Researcher: The target is a DUF1330 domain-containing protein from Citrobacter sp. C1, possibly just one domain of it, and the binder is a nanobody.

Target sequence: MFKKNLLVVLTACTLIFTSAAPAHSVEVTSHAYVIANYDIKDPTIYQKYKDVAGPLVQKYNGKVTVFNESVKAKEGRPHSLFAIAEFPSIEYAERFYNSPEYTAVKKLRVASTDGWVIITKGN

Starting nanobody: QVQLVESGGGLVQAGGSLRLSCAASGSISNFIIMGWYRQAPGKQRELVAAIINERIYTYADSVKGRFTLSRDNAKNTVYLQMNSLKPEDTAVYYCNVLSRRDYWGQGTQVTVSS

Computed backbone of the complex, before any changes:
Amino acid sequence: MFKKNLLVVLTACTLIFTSAAPAHSVEVTSHAYVIANYDIKDPTIYQKYKDVAGPLVQKYNGKVTVFNESVKAKEGRPHSLFAIAEFPSIEYAERFYNSPEYTAVKKLRVASTDGWVIITKGN
Amino acid sequence: QVQLVESGGGLVQAGGSLRLSCAASGSISNFIIMGWYRQAPGKQRELVAAIINERIYTYADSVKGRFTLSRDNAKNTVYLQMNSLKPEDTAVYYCNVLSRRDYWGQGTQVTVSS
Repeated sequence: MFKKNLLVVLTACTLIFTSAAPAHSVEVTSHAYVIANYDIKDPTIYQKYKDVAGPLVQKYNGKVTVFNESVKAKEGRPHSLFAIAEFPSIEYAERFYNSPEYTAVKKLRVASTDGWVIITKGN
Repeated sequence: QVQLVESGGGLVQAGGSLRLSCAASGSISNFIIMGWYRQAPGKQRELVAAIINERIYTYADSVKGRFTLSRDNAKNTVYLQMNSLKPEDTAVYYCNVLSRRDYWGQGTQVTVSS
């Protein structure tokens, strides 16, 4: 009598605990990029932006992978400064860009440059 | 090398006030960011208030008009006055100083009951 009941309880407990498989519903996420191309019109104001922007990218889990103040144009008419900040996903890039810290210091960049900034996914 | 120690957290009823203090053990000069972040359970850490480049004050939209960041440079201390507290302000609050390195305090719990 005792052997049959003990075996059934052990089997049932084992099967119940094996139902917790890890979920891999996480999508493959592409890196994302904040890309800037502009000319510096006021170097003094721009330096105040520059001192904060790089460290702030890092604080938001990004990395500045390109920063060149004098790019070689091959075709078209780019502005002279080109910068790329890489983030783990578009959501990270948007969190950086829309952060209160970046919203405050972005005014310094806008006031001291002419050009554009975009956010895009990578492949 | 900077050590950051938060104090002033606790339990308070909605509509109440708390004042957080963050004392730095070393000199803090030429900082990029000095202020407060918070993290509620299951959420990402977010900015509450900061001084940027020693002079630009910024606040999260959710706390504007209720929270005031201030500092006492002689004491190497930053303060967060939190008024009109809401249950949504419940979080661990972290002092942060970003200079050449990113320094964080251990955090202080703020709990706002309804």

How does the starting design sit?

Modeller: It lies against target helices. In the binder, numbered sequentially rather than by an antibody scheme, Ile32 of CDR1 rests on target Val52 and Pro55, while Ile52 and Asn53 of CDR2 also meet target Val52. Target Lys59 touches binder Ile33 and Tyr37, hydrogen-bonds to Asn96 and forms a salt bridge with Asp102 of CDR3. The binder's framework and Thr58 cover target Arg95, Pro100 and Glu101. Every structure and outcome here is computed, with predictions rather than experiments deciding how designs rank.

Researcher: What does Ile33Tyr do in CDR1?

Modeller: It gives a large predicted loss. Binder Ile33 lies against target Lys59, but with tyrosine the nanobody has no reliable placement. The ring may be too bulky here. The starting design stays.

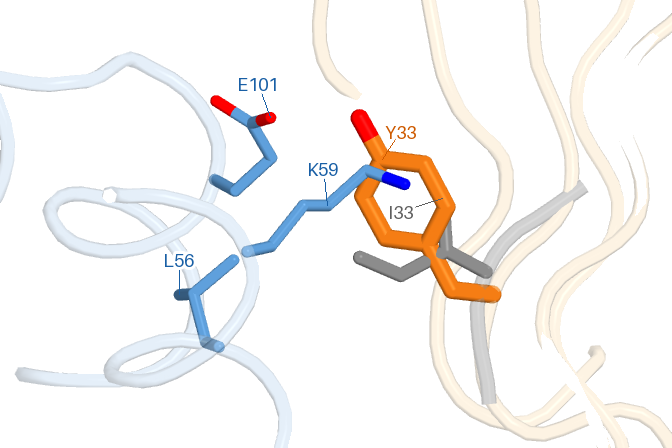
Ile33Tyr overlaid on the earlier pose near target Leu56, Lys59 and Glu101, with the old side chain gray, the new one orange and target residues blue. In every panel, a dashed line is a polar contact in that particular model; only those that persist from model to model count as bonds in the text.

Researcher: What about Ile32Glu/Asp102Thr?

Modeller: The pair ranks far lower and is dropped. The swaps put a charge where binder Ile32 meets target Val52 and Pro55, and remove the salt bridge to target Lys59. No dependable pose emerges, and either swap could be responsible.

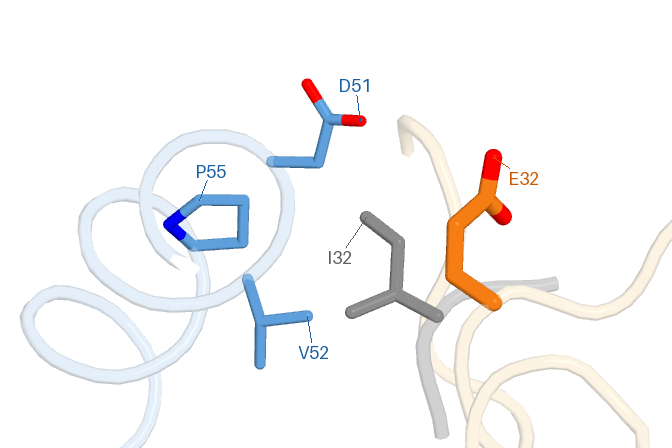
Ile32Glu overlaid on the earlier pose beside target Asp51, Val52 and Pro55.

Researcher: And Ile33Leu/Leu98Met, in CDR1 and CDR3?

Modeller: Predicted affinity rises, making this the best design so far. Binder residue 33 shifts from target Lys59 to Glu101. Where binder Leu98 only grazes target Pro55 and Lys59, methionine settles against both and reaches Leu56. Binder Trp104 also gains contact with Lys59, while Asn53 stops packing against target Val52. The flexible methionine may follow the helix surface better, but the swaps share the credit.

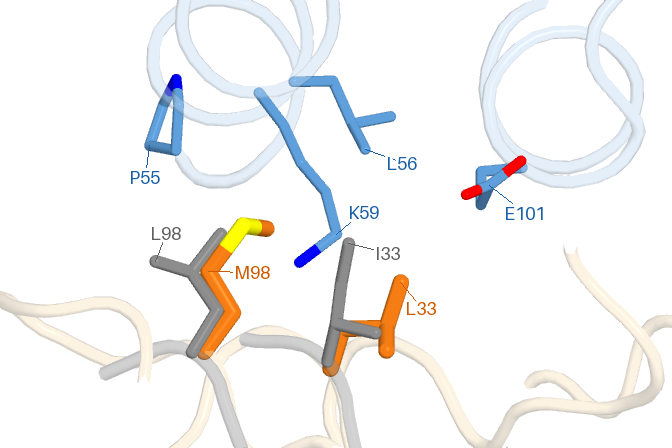
Ile33Leu/Leu98Met with target Pro55, Leu56, Lys59 and Glu101.

Researcher: How does Met98Tyr compare with that?

Modeller: It ranks much lower, so methionine stays. Its packing against target Pro55, Leu56 and Lys59 gives way to an uncertain pose. A rigid ring probably cannot fit where a slender chain does.

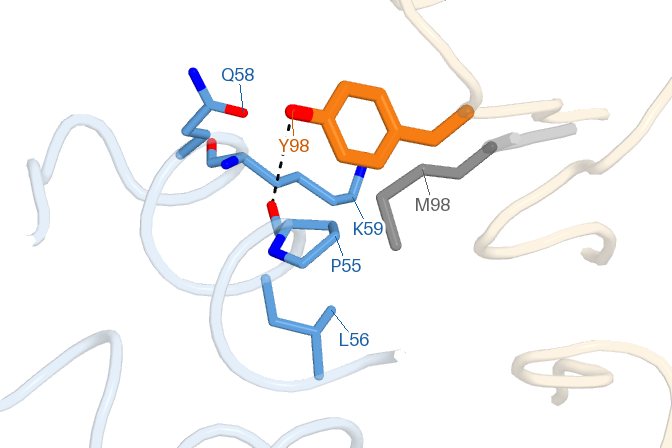
Met98Tyr beside target Pro55, Leu56, Gln58 and Lys59.

Researcher: What happens with Asn53Leu in CDR2?

Modeller: This round brings a predicted gain, and the swap is kept. Binder Asn53 hydrogen-bonds to the backbone of target Lys48, whereas leucine nestles against Lys48 and Val52. Lysine has a long hydrocarbon stem below its charge, and covering that along with the valine seems worth more than the hydrogen bond.

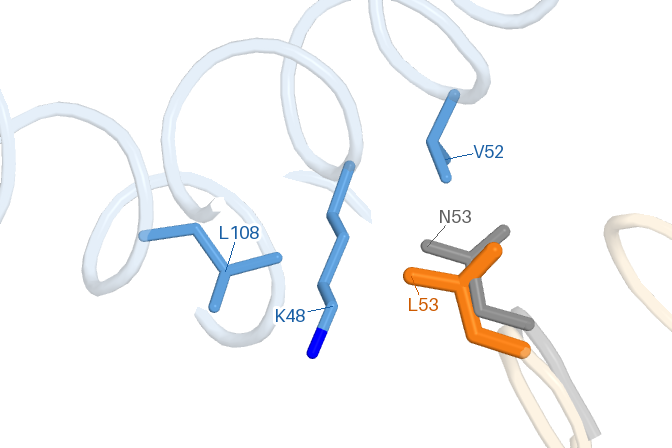
Asn53Leu near target Lys48, Val52 and Leu108.

Researcher: Next door, what about Ile52Thr?

Modeller: Predicted affinity falls sharply, and isoleucine stays. Binder Ile52 bridges target Val52 and Glu101, and with threonine the pose becomes unreliable. Threonine is similarly branched but smaller and polar, which suggests this spot needs nonpolar bulk.

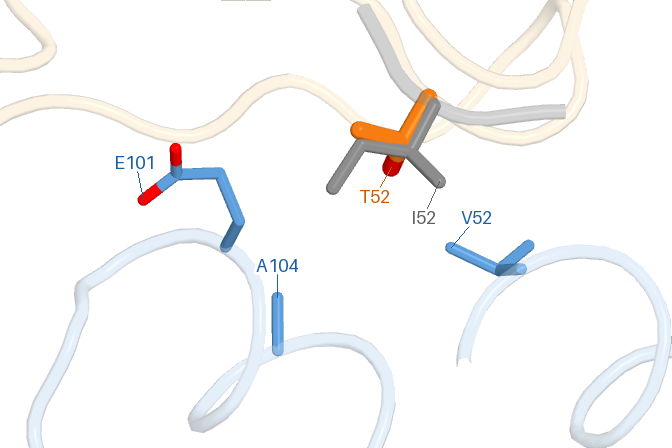
Ile52Thr overlaid on the earlier pose near target Val52, Glu101 and Ala104.

Researcher: And Leu53Ser?

Modeller: It ranks lower and is set aside. Serine only brushes target Val52 and gives up leucine's packing against target Lys48, consistent with that patch favoring a larger hydrophobic partner.

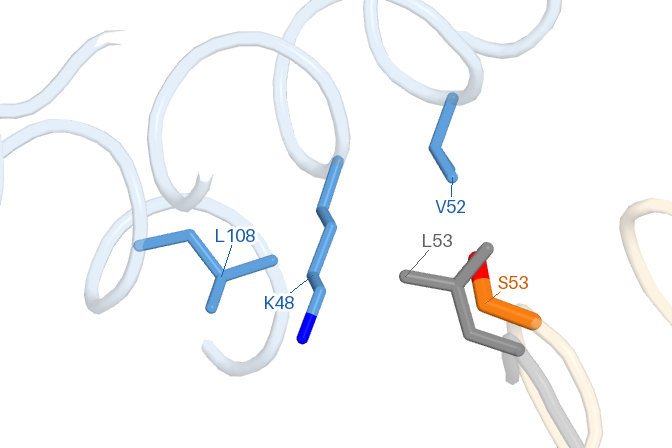
Leu53Ser near target Lys48, Val52 and Leu108.

Researcher: What does Leu53Ser/Met98Leu give?

Modeller: A predicted loss, so neither swap is kept. Serine again makes little contact, and leucine at 98 merely skims target Pro55 and Lys59. Binder Tyr37 loses its packing on target Glu101, and Trp104 on Lys59, although binder Thr58 gains some on target Pro100. Since serine alone already ranks lower, the cost of Met98Leu is unclear.

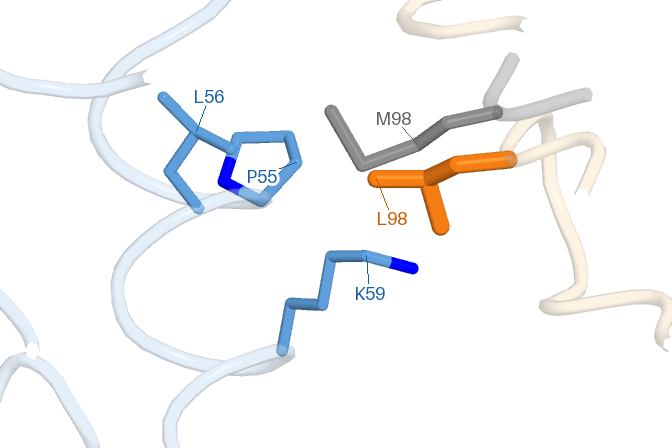
Met98Leu beside target Pro55, Leu56 and Lys59.

Researcher: How about Leu33Phe/Tyr59Val?

Modeller: That design ranks far lower and is discarded. The nanobody adopts another pose, with Phe33 against target Lys48, whereas Leu33 meets target Glu101. In CDR2, valine loses the faint contact that binder Tyr59 has with target Pro100. The ring at 33 is a suspect, given the tyrosine result there, but this round does not isolate it.

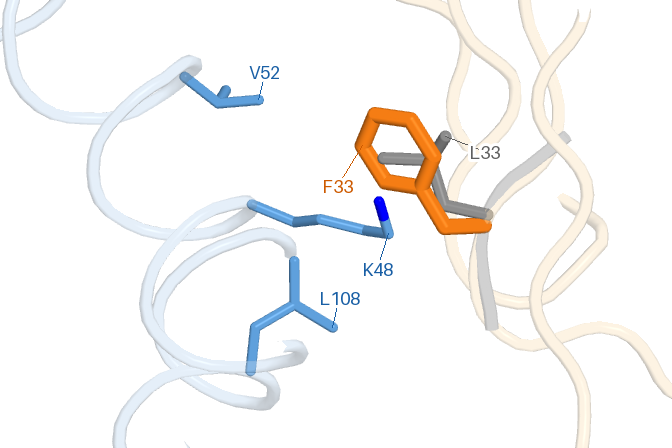
Leu33Phe near target Lys48, Val52 and Leu108, with the old binder overlaid on the new pose.

Researcher: And Leu33Phe/Ile52Val?

Modeller: The predicted loss is large, and the best design so far stands. Again the pose changes, with binder Phe33 on target Lys48. The shorter valine at binder position 52 keeps target Val52 but loses Glu101. Both designs with Phe33 move, which suggests the ring does not fit the original arrangement, though valine may contribute.

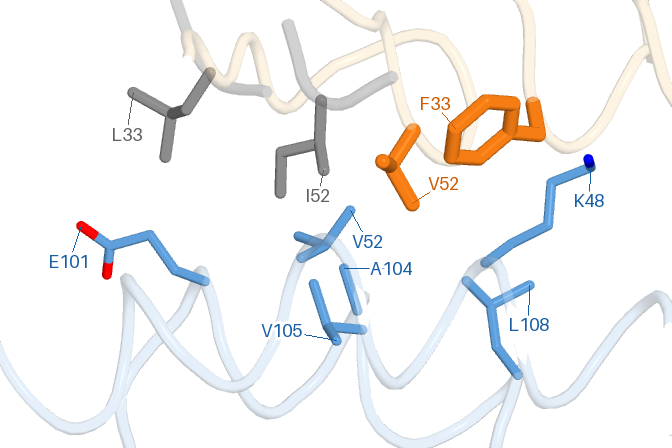
Leu33Phe/Ile52Val with target Lys48, Val52, Glu101, Ala104, Val105 and Leu108.

Researcher: What comes of Met34Val/Tyr59Gln?

Modeller: The pair ranks higher and is carried forward. Neither residue at CDR1 position 34 has steady contact with the target, and binder Gln59, like tyrosine, only grazes target Pro100. Elsewhere, binder Thr58 gains packing on Pro100 while Leu33 loses it on target Glu101. These contacts do not really explain the gain, or say which swap matters.

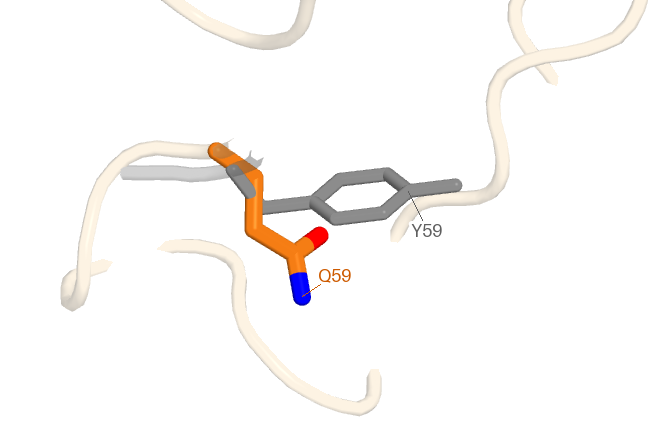
Tyr59Gln, with no target residue near enough to be drawn.

Researcher: What about Thr58Phe in CDR2?

Modeller: Predicted affinity falls steeply, so threonine stays. Binder Thr58 hydrogen-bonds to the backbone of target Pro100 and fits against Pro100 and Ala104. Phenylalanine keeps only the Pro100 packing. Binder Ile52 slips from target Val52 and Glu101 onto Ala104, and Ile32 leaves target Pro55, although binder Tyr37 gains a hydrogen bond to target Lys59. The missing hydroxyl and added bulk probably both unsettle the fit.

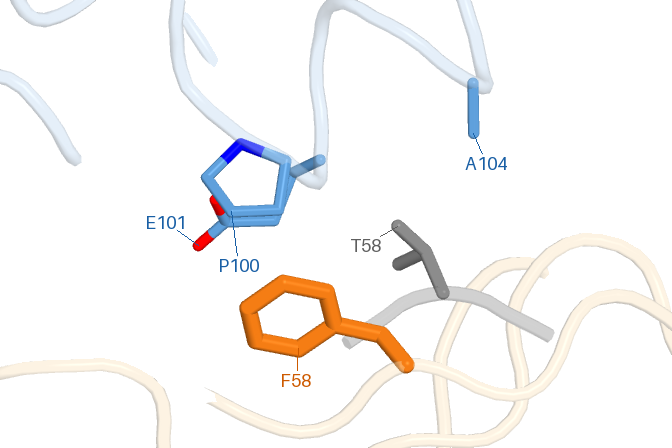
Thr58Phe beside target Pro100, Glu101 and Ala104.

Researcher: And Ile32Asn?

Modeller: It yields a predicted gain and joins the best design so far. Asparagine gives up isoleucine's packing on target Val52 and Pro55, and only lightly touches Asp51 and Val52. Meanwhile, binder Leu33 regains target Glu101 and Tyr37 hydrogen-bonds to target Lys59. The benefit may be indirect, with the neighbors seating better once this position sits more loosely.

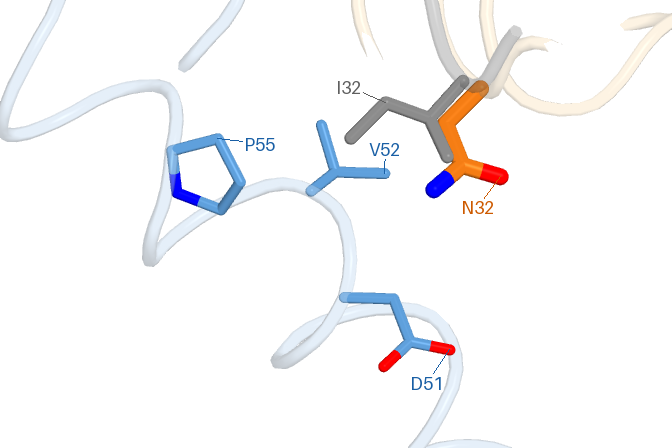
Ile32Asn near target Asp51, Val52 and Pro55.

Researcher: How does Leu53Ser/Met98Gln fare?

Modeller: It ranks lower and is not kept. Binder Gln98 still lies on target Pro55 and makes hydrogen bonds to Lys59 and the backbone of Val52, but Ser53 scarcely reaches target Lys48 and Val52. The new bonds apparently fail to offset the lost packing, and glutamine's own effect remains unknown.

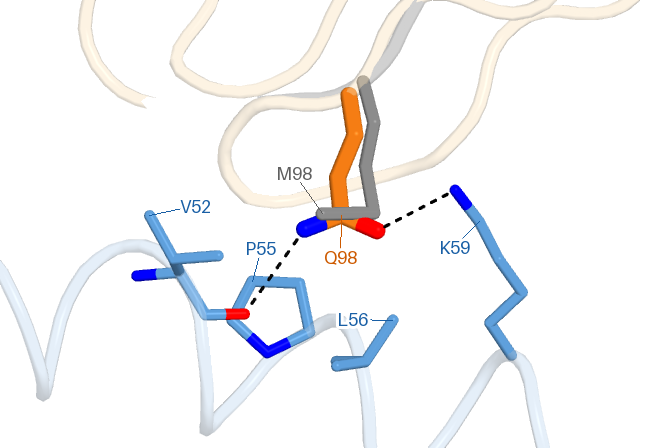
Met98Gln with target Val52, Pro55, Leu56 and Lys59.

Researcher: What about Asn32Leu/Leu53Asn?

Modeller: The result is a large predicted loss, and both are dropped. Binder Leu32 presses on target Asp51, putting a nonpolar group against a charge, while Asn53 has only glancing contact with target Lys48 and Val52. Both swaps take away a residue that earlier brought a gain, so both may cost something.

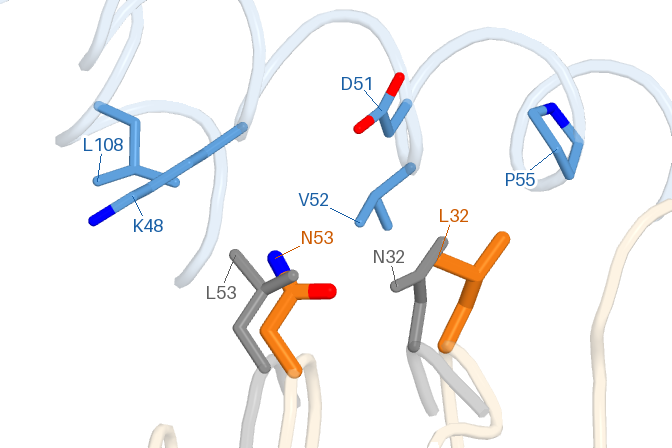
Asn32Leu/Leu53Asn with target Lys48, Asp51, Val52, Pro55 and Leu108.

Researcher: And Thr58Asp?

Modeller: Predicted affinity falls a long way, and threonine is retained. No trustworthy pose remains. Aspartate normally cannot donate threonine's hydrogen bond to the backbone of target Pro100, and it brings a negative charge near target Glu101. Either could explain the result.

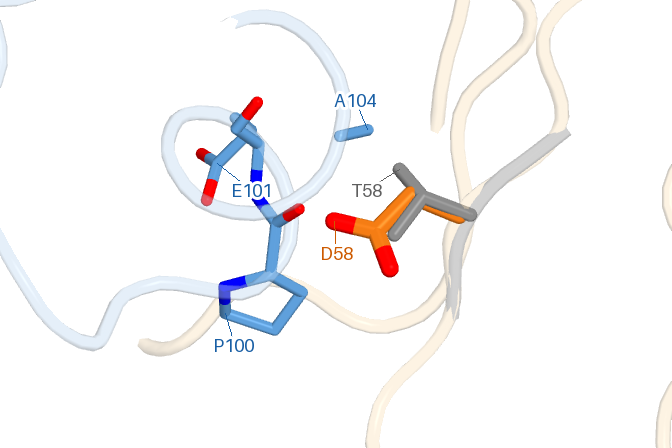
Thr58Asp overlaid on the earlier pose near target Pro100, Glu101 and Ala104.

Researcher: What does Ser99Ala do in CDR3?

Modeller: The ranking is essentially unchanged, so serine stays. Both side chains only skim target Pro55. Binder Met98 picks up contact with target Leu56, to no evident benefit.

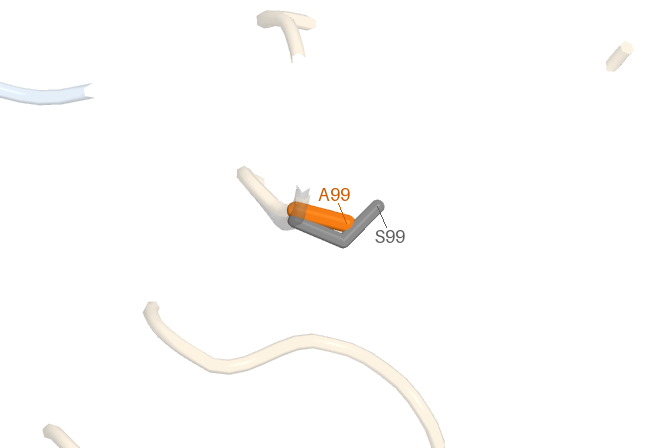
Ser99Ala, with no target residue near enough to be drawn.

Researcher: Which design comes out best overall?

Modeller: The one carrying Ile32Asn/Ile33Leu/Met34Val/Asn53Leu/Tyr59Gln/Leu98Met. It ranks far higher than the start and has a confidently predicted interface, though whether it really binds is unknown.

Final nanobody: QVQLVESGGGLVQAGGSLRLSCAASGSISNFNLVGWYRQAPGKQRELVAAIILERIYTQADSVKGRFTLSRDNAKNTVYLQMNSLKPEDTAVYYCNVMSRRDYWGQGTQVTVSS

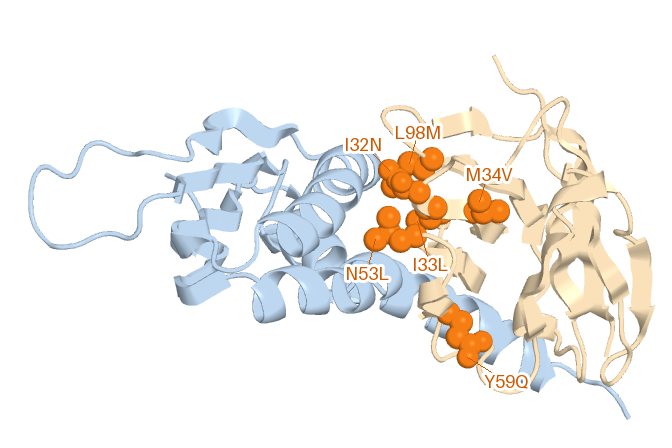
The final complex, with the target pale blue, the binder pale orange and side chains that differ from the start as orange spheres.

Researcher: So what does this target want from a binder?

Modeller: The predictions favor nonpolar, nonaromatic side chains against its helices. Binder Ile52 spans target Val52, Glu101 and Val105, and binder Leu53 covers target Lys48 and Val52. Binder Leu33 on target Glu101 and Met98 on target Pro55 and Lys59 are favored as a pair.

Polar contacts surround that packing. Binder Thr58 offers a compact hydrogen-bond donor to the backbone of target Pro100, and neutral asparagine is preferred to isoleucine at binder position 32. Target Lys59 is held by binder Tyr37, Asn96, Asp102 and Trp104, while binder Gln44 and the Arg45 backbone bond to target Arg95, and binder Leu47 rests on target Pro100 and Glu101. None of those framework or CDR3 anchors is swapped alone, so their importance is inferred from the structure.

The predictions argue against aromatic rings at binder positions 33, 58 and 98, small polar residues at 52 and 53, and aspartate at 58.